The binder covers a surface formed by a helical stretch, a short strand and the neighbouring loops of a HicB-like antitoxin domain-containing protein from cyanobacteria (Cyanophyceae). It is a 126-residue nanobody, numbered sequentially rather than by an antibody scheme. All structures and binding effects described here are computed, and none has been measured.

Target sequence: MNCQYSILIQWSNEDQKYIVSLPEFGPYAHTHGNSYEEALKNGQEVLELLIEDYQARNKPLPKPSNLKVTVEV

Starting nanobody: EVQLVESGGGLVQPGGSLRLSCAASGRTFRVYNMAWFRQAPGQEREFVAGIEALGGRTLYADSVRGRFTNSRDNSKNTLYLQMNSLRAEDTAVYYCAAASISDNYLTSSEEDYSYWGQGTLVTVSS

Modelled complex:
């Protein structure tokens, strides 16, 4: 399922890990990884599970956020 | 919907041990913060232990720290509470609770949990 949701990956010095946030799913939805690749893979897995969970609860999926970047010369 | 079923309660002597289990339904257990609460007769329900969905961080009430160990097995959709060095004041009905990581972080507040089991009784003889 391809819903164009955001995945944010940030390094944490405190945890010595990459922290993954899924912003459309609220401020508490996090996972992590020991590399960018592992973090992204884990984030995608959690995203899929959250979508499945919303559907199982008959909860409407959040609206994807879109970033617009306009460059004028 | 998540459904939770506790098991493993029983009668045990002071100083003894029990292991409680909480079986969860559904494919999405991995995205739920899980907690144990307990309620003794005539008392309000109180937080015992919690464990994060993804990070595995644990939180314990002061009264059980060092004696109880909360753990989870995502491949079996099961939450565990290992209770050691049991005391008479540990006698209570123990409840399993769950909250999606989309709804809240791991907390000790019962109002933050959406799904509850029916409880399992632990009796520690005095």
């Amino acid at each position: 399922m391809n819903c164009q949701y955001s995945i944010l990956i940030q390094w944490s010095n405190e945890d010595q890990k990459y922290i993954v946030s899924l912003p459309e799913f609220g401020p508490y939805a996090h996972t992590h990884g020991n590399s960018y690749e592992e973090a992204l893979k884990n984030g995608q897995e959690v995203l899929e599970l959250l979508i499945e969970d919303y559907q199982a609860r008959n909860k409407p999926l959040p609206k994807p956020s879109n970033l617009k970047v306009t460059v004028e010369v | 919907e998540v459904q939770l079923v506790e098991s493993g309660g029983g009668l045990v002597q002071p100083g003894g041990s029990l292991r409680l289990s909480c079986a969860a339904s559904g494919r999405t257990f991995r995205v739920y913060n899980m907690a144990w609460f307990r309620q003794a007769p005539g008392q309000e329900r109180e937080f015992v232990a919690g464990i994060e969905a993804l990070g595995g961080r644990t939180l314990y009430a002061d009264s059980v720290r060092g004696r109880f160990t909360n753990s989870r097995d995502n491949s079996k959709n099961t939450l565990y509470l290992q209770m050691n060095s049991l005391r008479a004041e540990d006698t209570a009905v123990y409840y399993c609770a769950a909250a999606s990581i989309s709804d809240n972080y791991l907390t000790s507040s019962e109002e933050d949990y959406s799904y509850w089991g029916q409880g399992t009784l632990v009796t520690v003889s005095s």

The target's helical face presents hydrophobic Val46, Leu49 and Leu50 alongside Glu52, Asp53, Tyr54 and Arg57. Thr31 and His32 lie in the strand, and Tyr28, Ala29 and Lys59 in loops. The nanobody's CDR1 lies along the helix, CDR2 reaches the strand, and CDR3 spans the loops and the end of the helix. Each design is built on and compared with the current lead, initially the starting nanobody.

## Design 1: R30H and S100I

With R30H in CDR1 and S100I in CDR3, the modelled interaction gets weaker. His30 gives up the arginine's salt bridge to target Glu45 and only grazes Leu49. Ile100 presses against target Leu50, Asp53 and Tyr54, where serine made only light contact. Nearby, binder Ile101 loses its backbone hydrogen bond to Ala29, and Ser102 loses its hold on Tyr54 and Arg57. The added bulk may displace CDR3, although the mutations cannot be judged separately.

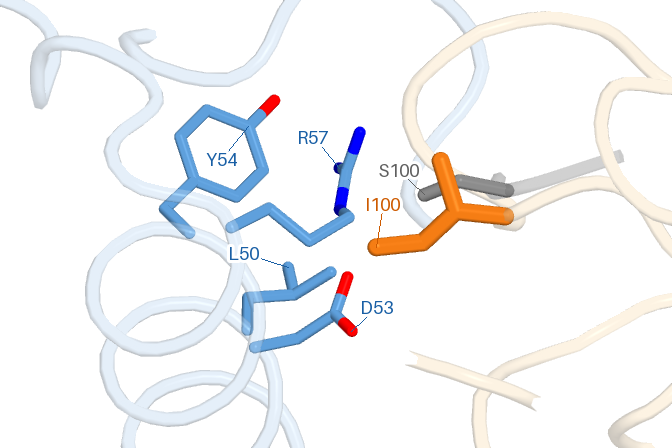
S100I beside target Leu50, Asp53, Tyr54 and Arg57, with the old side chain gray, the new one orange and target residues blue. Only one of the repeated predictions is pictured each time, with dashes for its possible hydrogen bonds; the description keeps to bonds found in a majority of the models.

## Design 2: S102N

S102N in CDR3 makes the modelled interaction much weaker. Asparagine still rests against target Tyr54, but hydrogen-bonds to Asp53 instead of Arg57. Binder Ser100 also gains a bond to Asp53, while Ile101 loses its backbone bond to Ala29. The larger side chain seems to rearrange the loop, and the new hydrogen bonds do not compensate.

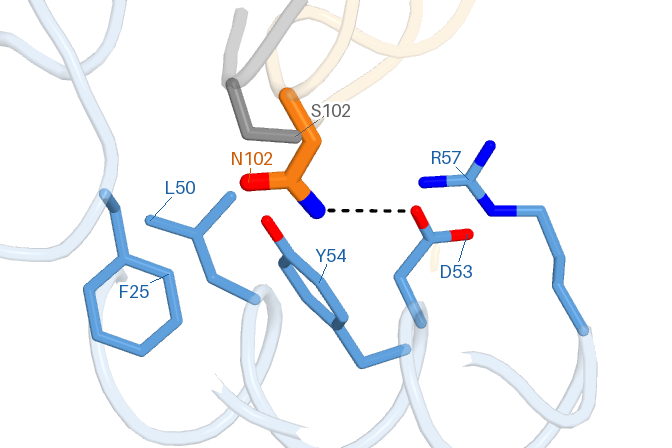
S102N with target Phe25, Leu50, Asp53, Tyr54 and Arg57.

## Design 3: R30A and V31I

With R30A and V31I in CDR1, the modelled interaction gets stronger, and this design becomes the current lead. Ile31 keeps valine's contacts with target Leu49 and Leu50 and extends to Asp53. Ala30 only brushes Leu49 and cannot pair with Glu45, and binder Ser102 loses its hydrogen bond to Arg57. Fuller coverage of the helical leucines plausibly outweighs these losses, but neither mutation is tested alone.

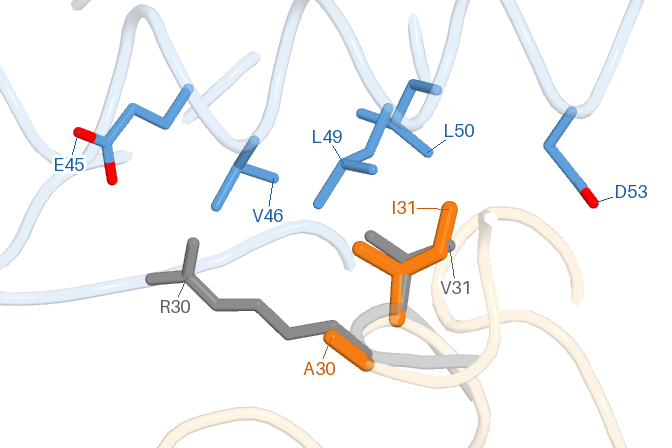
V31I and R30A with target Glu45, Val46, Leu49, Leu50 and Asp53.

## Design 4: Y105R

Y105R in CDR3 strengthens the modelled interaction and is carried forward in the current lead. Like the tyrosine before it, arginine lies against target Tyr28, where its positive charge could interact favorably with the aromatic ring. Binder Ser102 also regains its hydrogen bond to Arg57, and Tyr115 settles against that same residue. Some of the benefit may therefore come from how the whole loop sits.

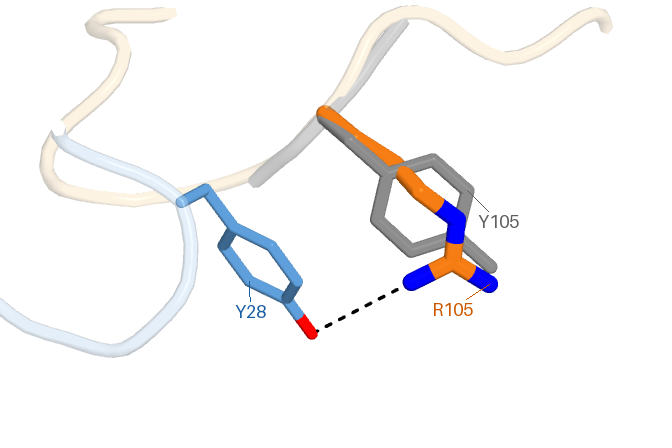
Y105R beside target Tyr28.

## Design 5: A30E

A30E in CDR1 leaves the modelled interaction essentially unchanged, so alanine stays. Glutamate makes fuller contact with target Leu49 than alanine does. That contact may be worth little, or it may be offset by placing a negative charge near an acidic helix.

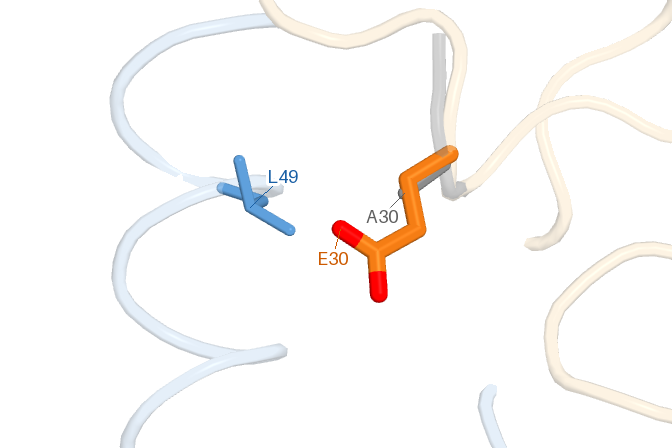
A30E beside target Leu49.

## Design 6: N104G

The CDR3 mutation N104G weakens the modelled interaction. Asparagine and glycine both make only glancing contact with target Tyr28, so the contacts do not explain the loss. Asparagine may help shape the loop between binder Asp103 and Arg105, a role that flexible glycine would fill poorly.

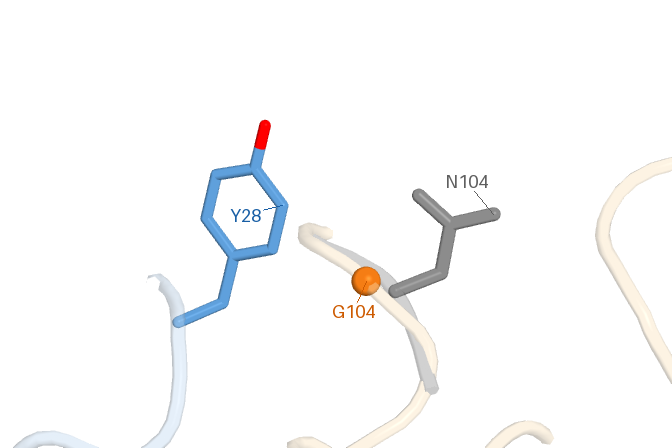
N104G near target Tyr28.

## Design 7: N104M

N104M also gives a weaker modelled interaction. Despite its length, methionine skims target Tyr28 just as asparagine does. Since both removing the side chain and making it longer and hydrophobic are unfavorable, asparagine's compact polar group may be what suits this turn of CDR3.

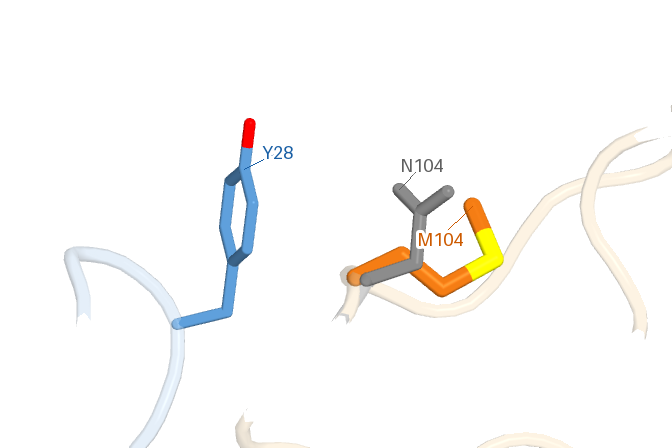
N104M near target Tyr28.

## Design 8: N104G and T107S

When N104G is paired with T107S in CDR3, the modelled interaction is weaker than in the current lead. Gly104 remains at the fringe of target Tyr28, and neither threonine nor serine at binder position 107 makes lasting contact with the target. The result resembles N104G alone, with no sign that T107S compensates.

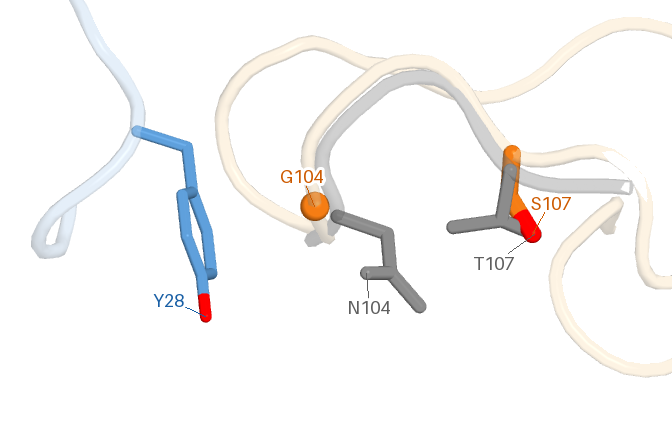
The N104G and T107S design around target Tyr28.

## Design 9: R105F

With R105F, the modelled interaction gets weaker. Phenylalanine still lies against target Tyr28, but binder Tyr115 loses contact with Arg57. Arginine is now favored over both tyrosine and phenylalanine here, suggesting that its charge or flexible reach offers something an aromatic ring does not.

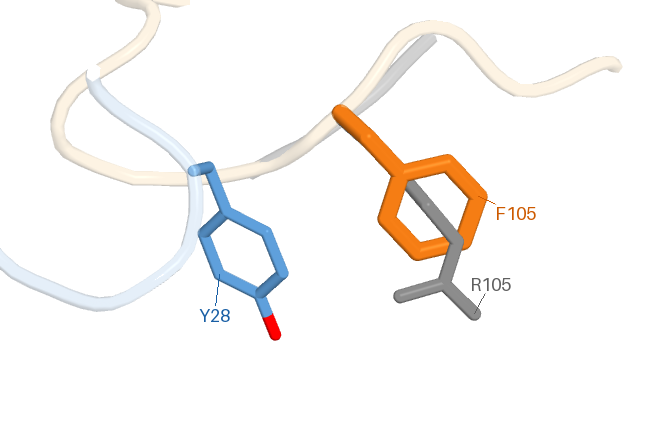
R105F beside target Tyr28.

## Design 10: S100V

S100V in CDR3 makes the modelled interaction far weaker. No reliable binding arrangement is predicted, so valine's contacts cannot be described. Serine sits lightly against target Leu50, Asp53 and Arg57, and a branched hydrophobic group may not fit this partly charged space. The same reading fits the isoleucine in design 1.

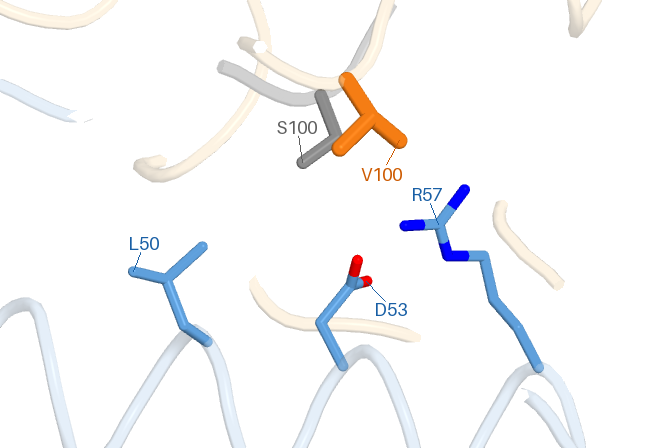
S100V laid onto the current lead's pose, with target Leu50, Asp53 and Arg57.

## Design 11: G55S

The modelled interaction holds about level with G55S in CDR2, and the mutation is not kept. Serine brushes target His32, whereas glycine has no persistent target contact. Binder Ile101 gains contact with Leu50, while Tyr115 leaves Arg57. This edge of the interface appears to have room for a small side chain without rewarding it.

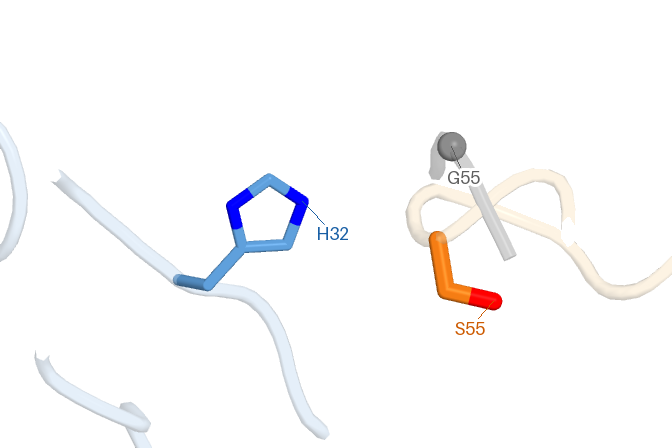
G55S near target His32.

## Design 12: L54Q

L54Q in CDR2 makes little difference to the modelled interaction, so leucine remains. Leucine rests on target Val46 and hydrogen-bonds through its backbone to His32. Glutamine keeps the Val46 contact but lies against and hydrogen-bonds to Thr31 instead, and binder Tyr115 again leaves Arg57. This junction of helix and strand seems to accept either a hydrophobic or a polar side chain of moderate size.

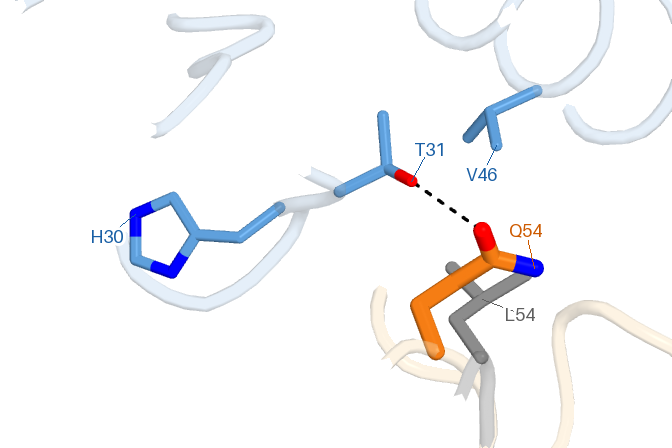
L54Q with target His30, Thr31 and Val46.

## Design 13: A99V and N104G

Combining A99V and N104G in CDR3 leaves the modelled interaction about the same, and neither is adopted. Binder position 99 has no lasting target contact as alanine or valine, and Gly104 still only grazes target Tyr28. Binder Ile101 recovers the backbone bond to Ala29 that the current lead lacks, while Tyr115 loses Arg57. Because N104G alone is unfavorable, valine may compensate indirectly by supporting the loop.

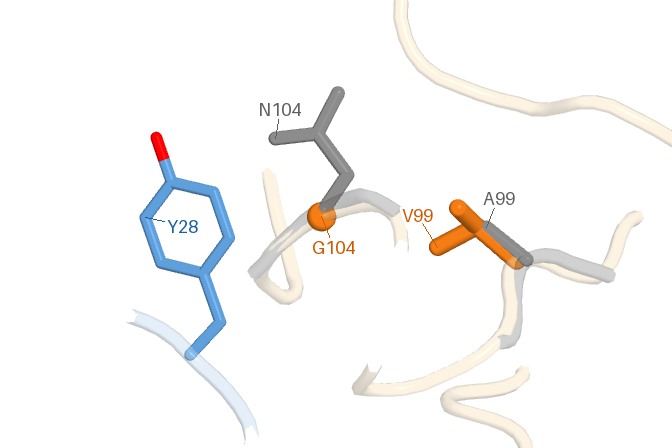
The N104G and A99V design around target Tyr28.

## Design 14: D103M

D103M in CDR3 sharply weakens the modelled interaction. Aspartate forms salt bridges with target Arg57 and Lys59, which uncharged methionine cannot reproduce. The variant has no dependable predicted placement on the target, suggesting that this charge pairing helps anchor the nanobody.

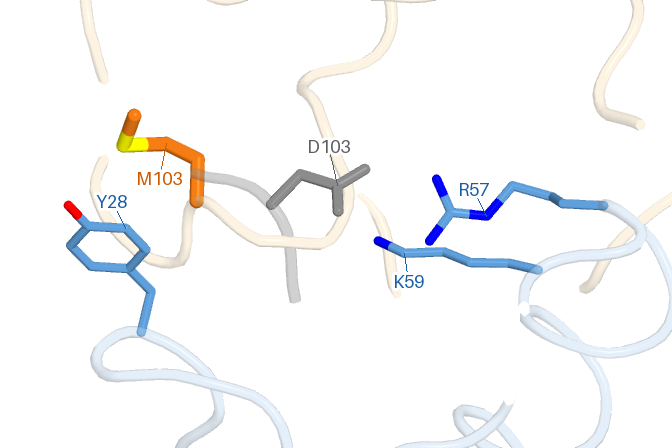
D103M laid onto the current lead's pose, with target Tyr28, Arg57 and Lys59.

## Design 15: T28I

The modelled interaction becomes much weaker with T28I in CDR1. Threonine nestles among target Leu49, Glu52 and Asp53 and hydrogen-bonds to Asp53. Isoleucine stays against the acidic residues but loses both that bond and the Leu49 contact. New contacts from binder Leu54 to Thr31 and from Ser100 to Asp53 do not make up for this. A small hydroxyl-bearing side chain probably suits these carboxylates better than a larger hydrocarbon.

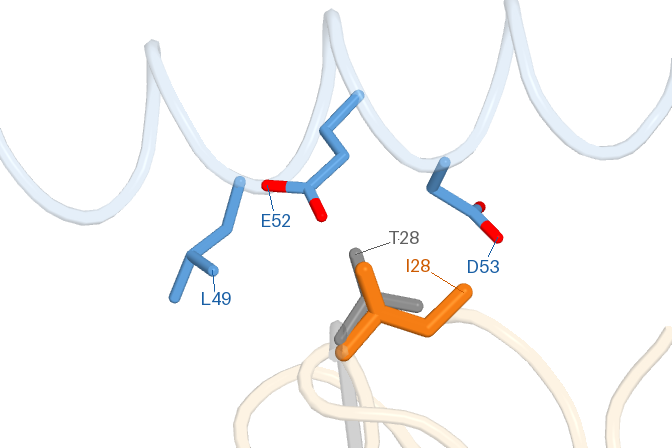
T28I with target Leu49, Glu52 and Asp53.

## Design 16: A30E and N104G

Together, A30E in CDR1 and N104G in CDR3 weaken the modelled interaction. Glu30 again lies more fully against target Leu49 than alanine does, and Gly104 keeps only a light touch on Tyr28. Given the single mutations, where A30E is neutral and N104G unfavorable, the loss probably comes from the glycine.

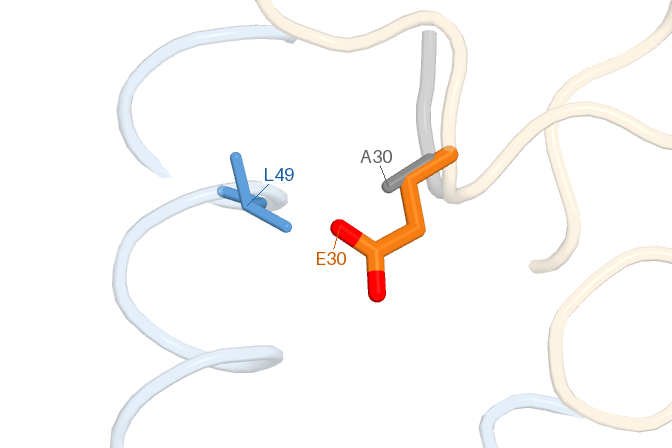
A30E beside target Leu49.

## What the target asks of a binder

The best design overall is design 4, carrying R30A, V31I and Y105R. Its interface is predicted with confidence, and its modelled interaction is far stronger than that of the starting nanobody.

Final nanobody: EVQLVESGGGLVQPGGSLRLSCAASGRTFAIYNMAWFRQAPGQEREFVAGIEALGGRTLYADSVRGRFTNSRDNSKNTLYLQMNSLRAEDTAVYYCAAASISDNRLTSSEEDYSYWGQGTLVTVSS

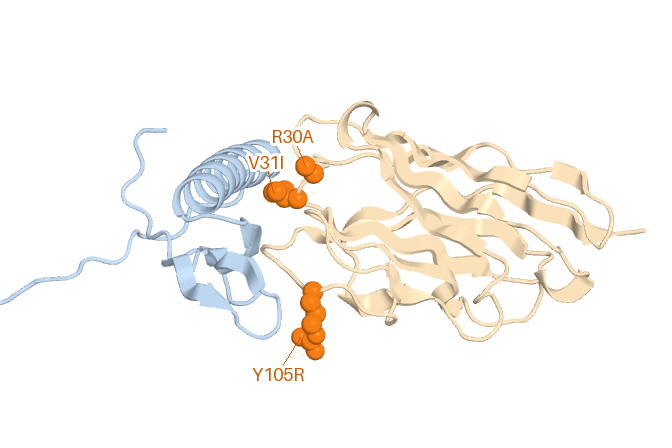
The final complex, with the target pale blue, the binder pale orange and the side chains that differ from the start as orange spheres.

Along the helix, the predictions favor hydrophobic coverage framed by polar contacts. Binder Ile31 covers target Leu49 and Leu50, although its benefit is seen only together with R30A. Binder Thr28 supplies a small hydrogen-bonding side chain for target Asp53. Binder Arg27 pairs with Glu52 and Tyr32 hydrogen-bonds to Asp53, but neither position is varied.

In CDR3, the predictions favor an acidic residue at position 103 facing target Arg57 and Lys59, small serines at 100 and 102, asparagine at 104, and arginine at 105 against target Tyr28. Binder positions 30, 54 and 55 appear more tolerant, and the starting salt bridge to target Glu45 is dispensable.

The changes to avoid, on these predictions, are branched hydrophobic residues at binder positions 28 and 100, enlarging Ser102, removing the charge of Asp103, and returning position 105 to an aromatic ring. Asn104 is also best retained, even though it has little contact with the target.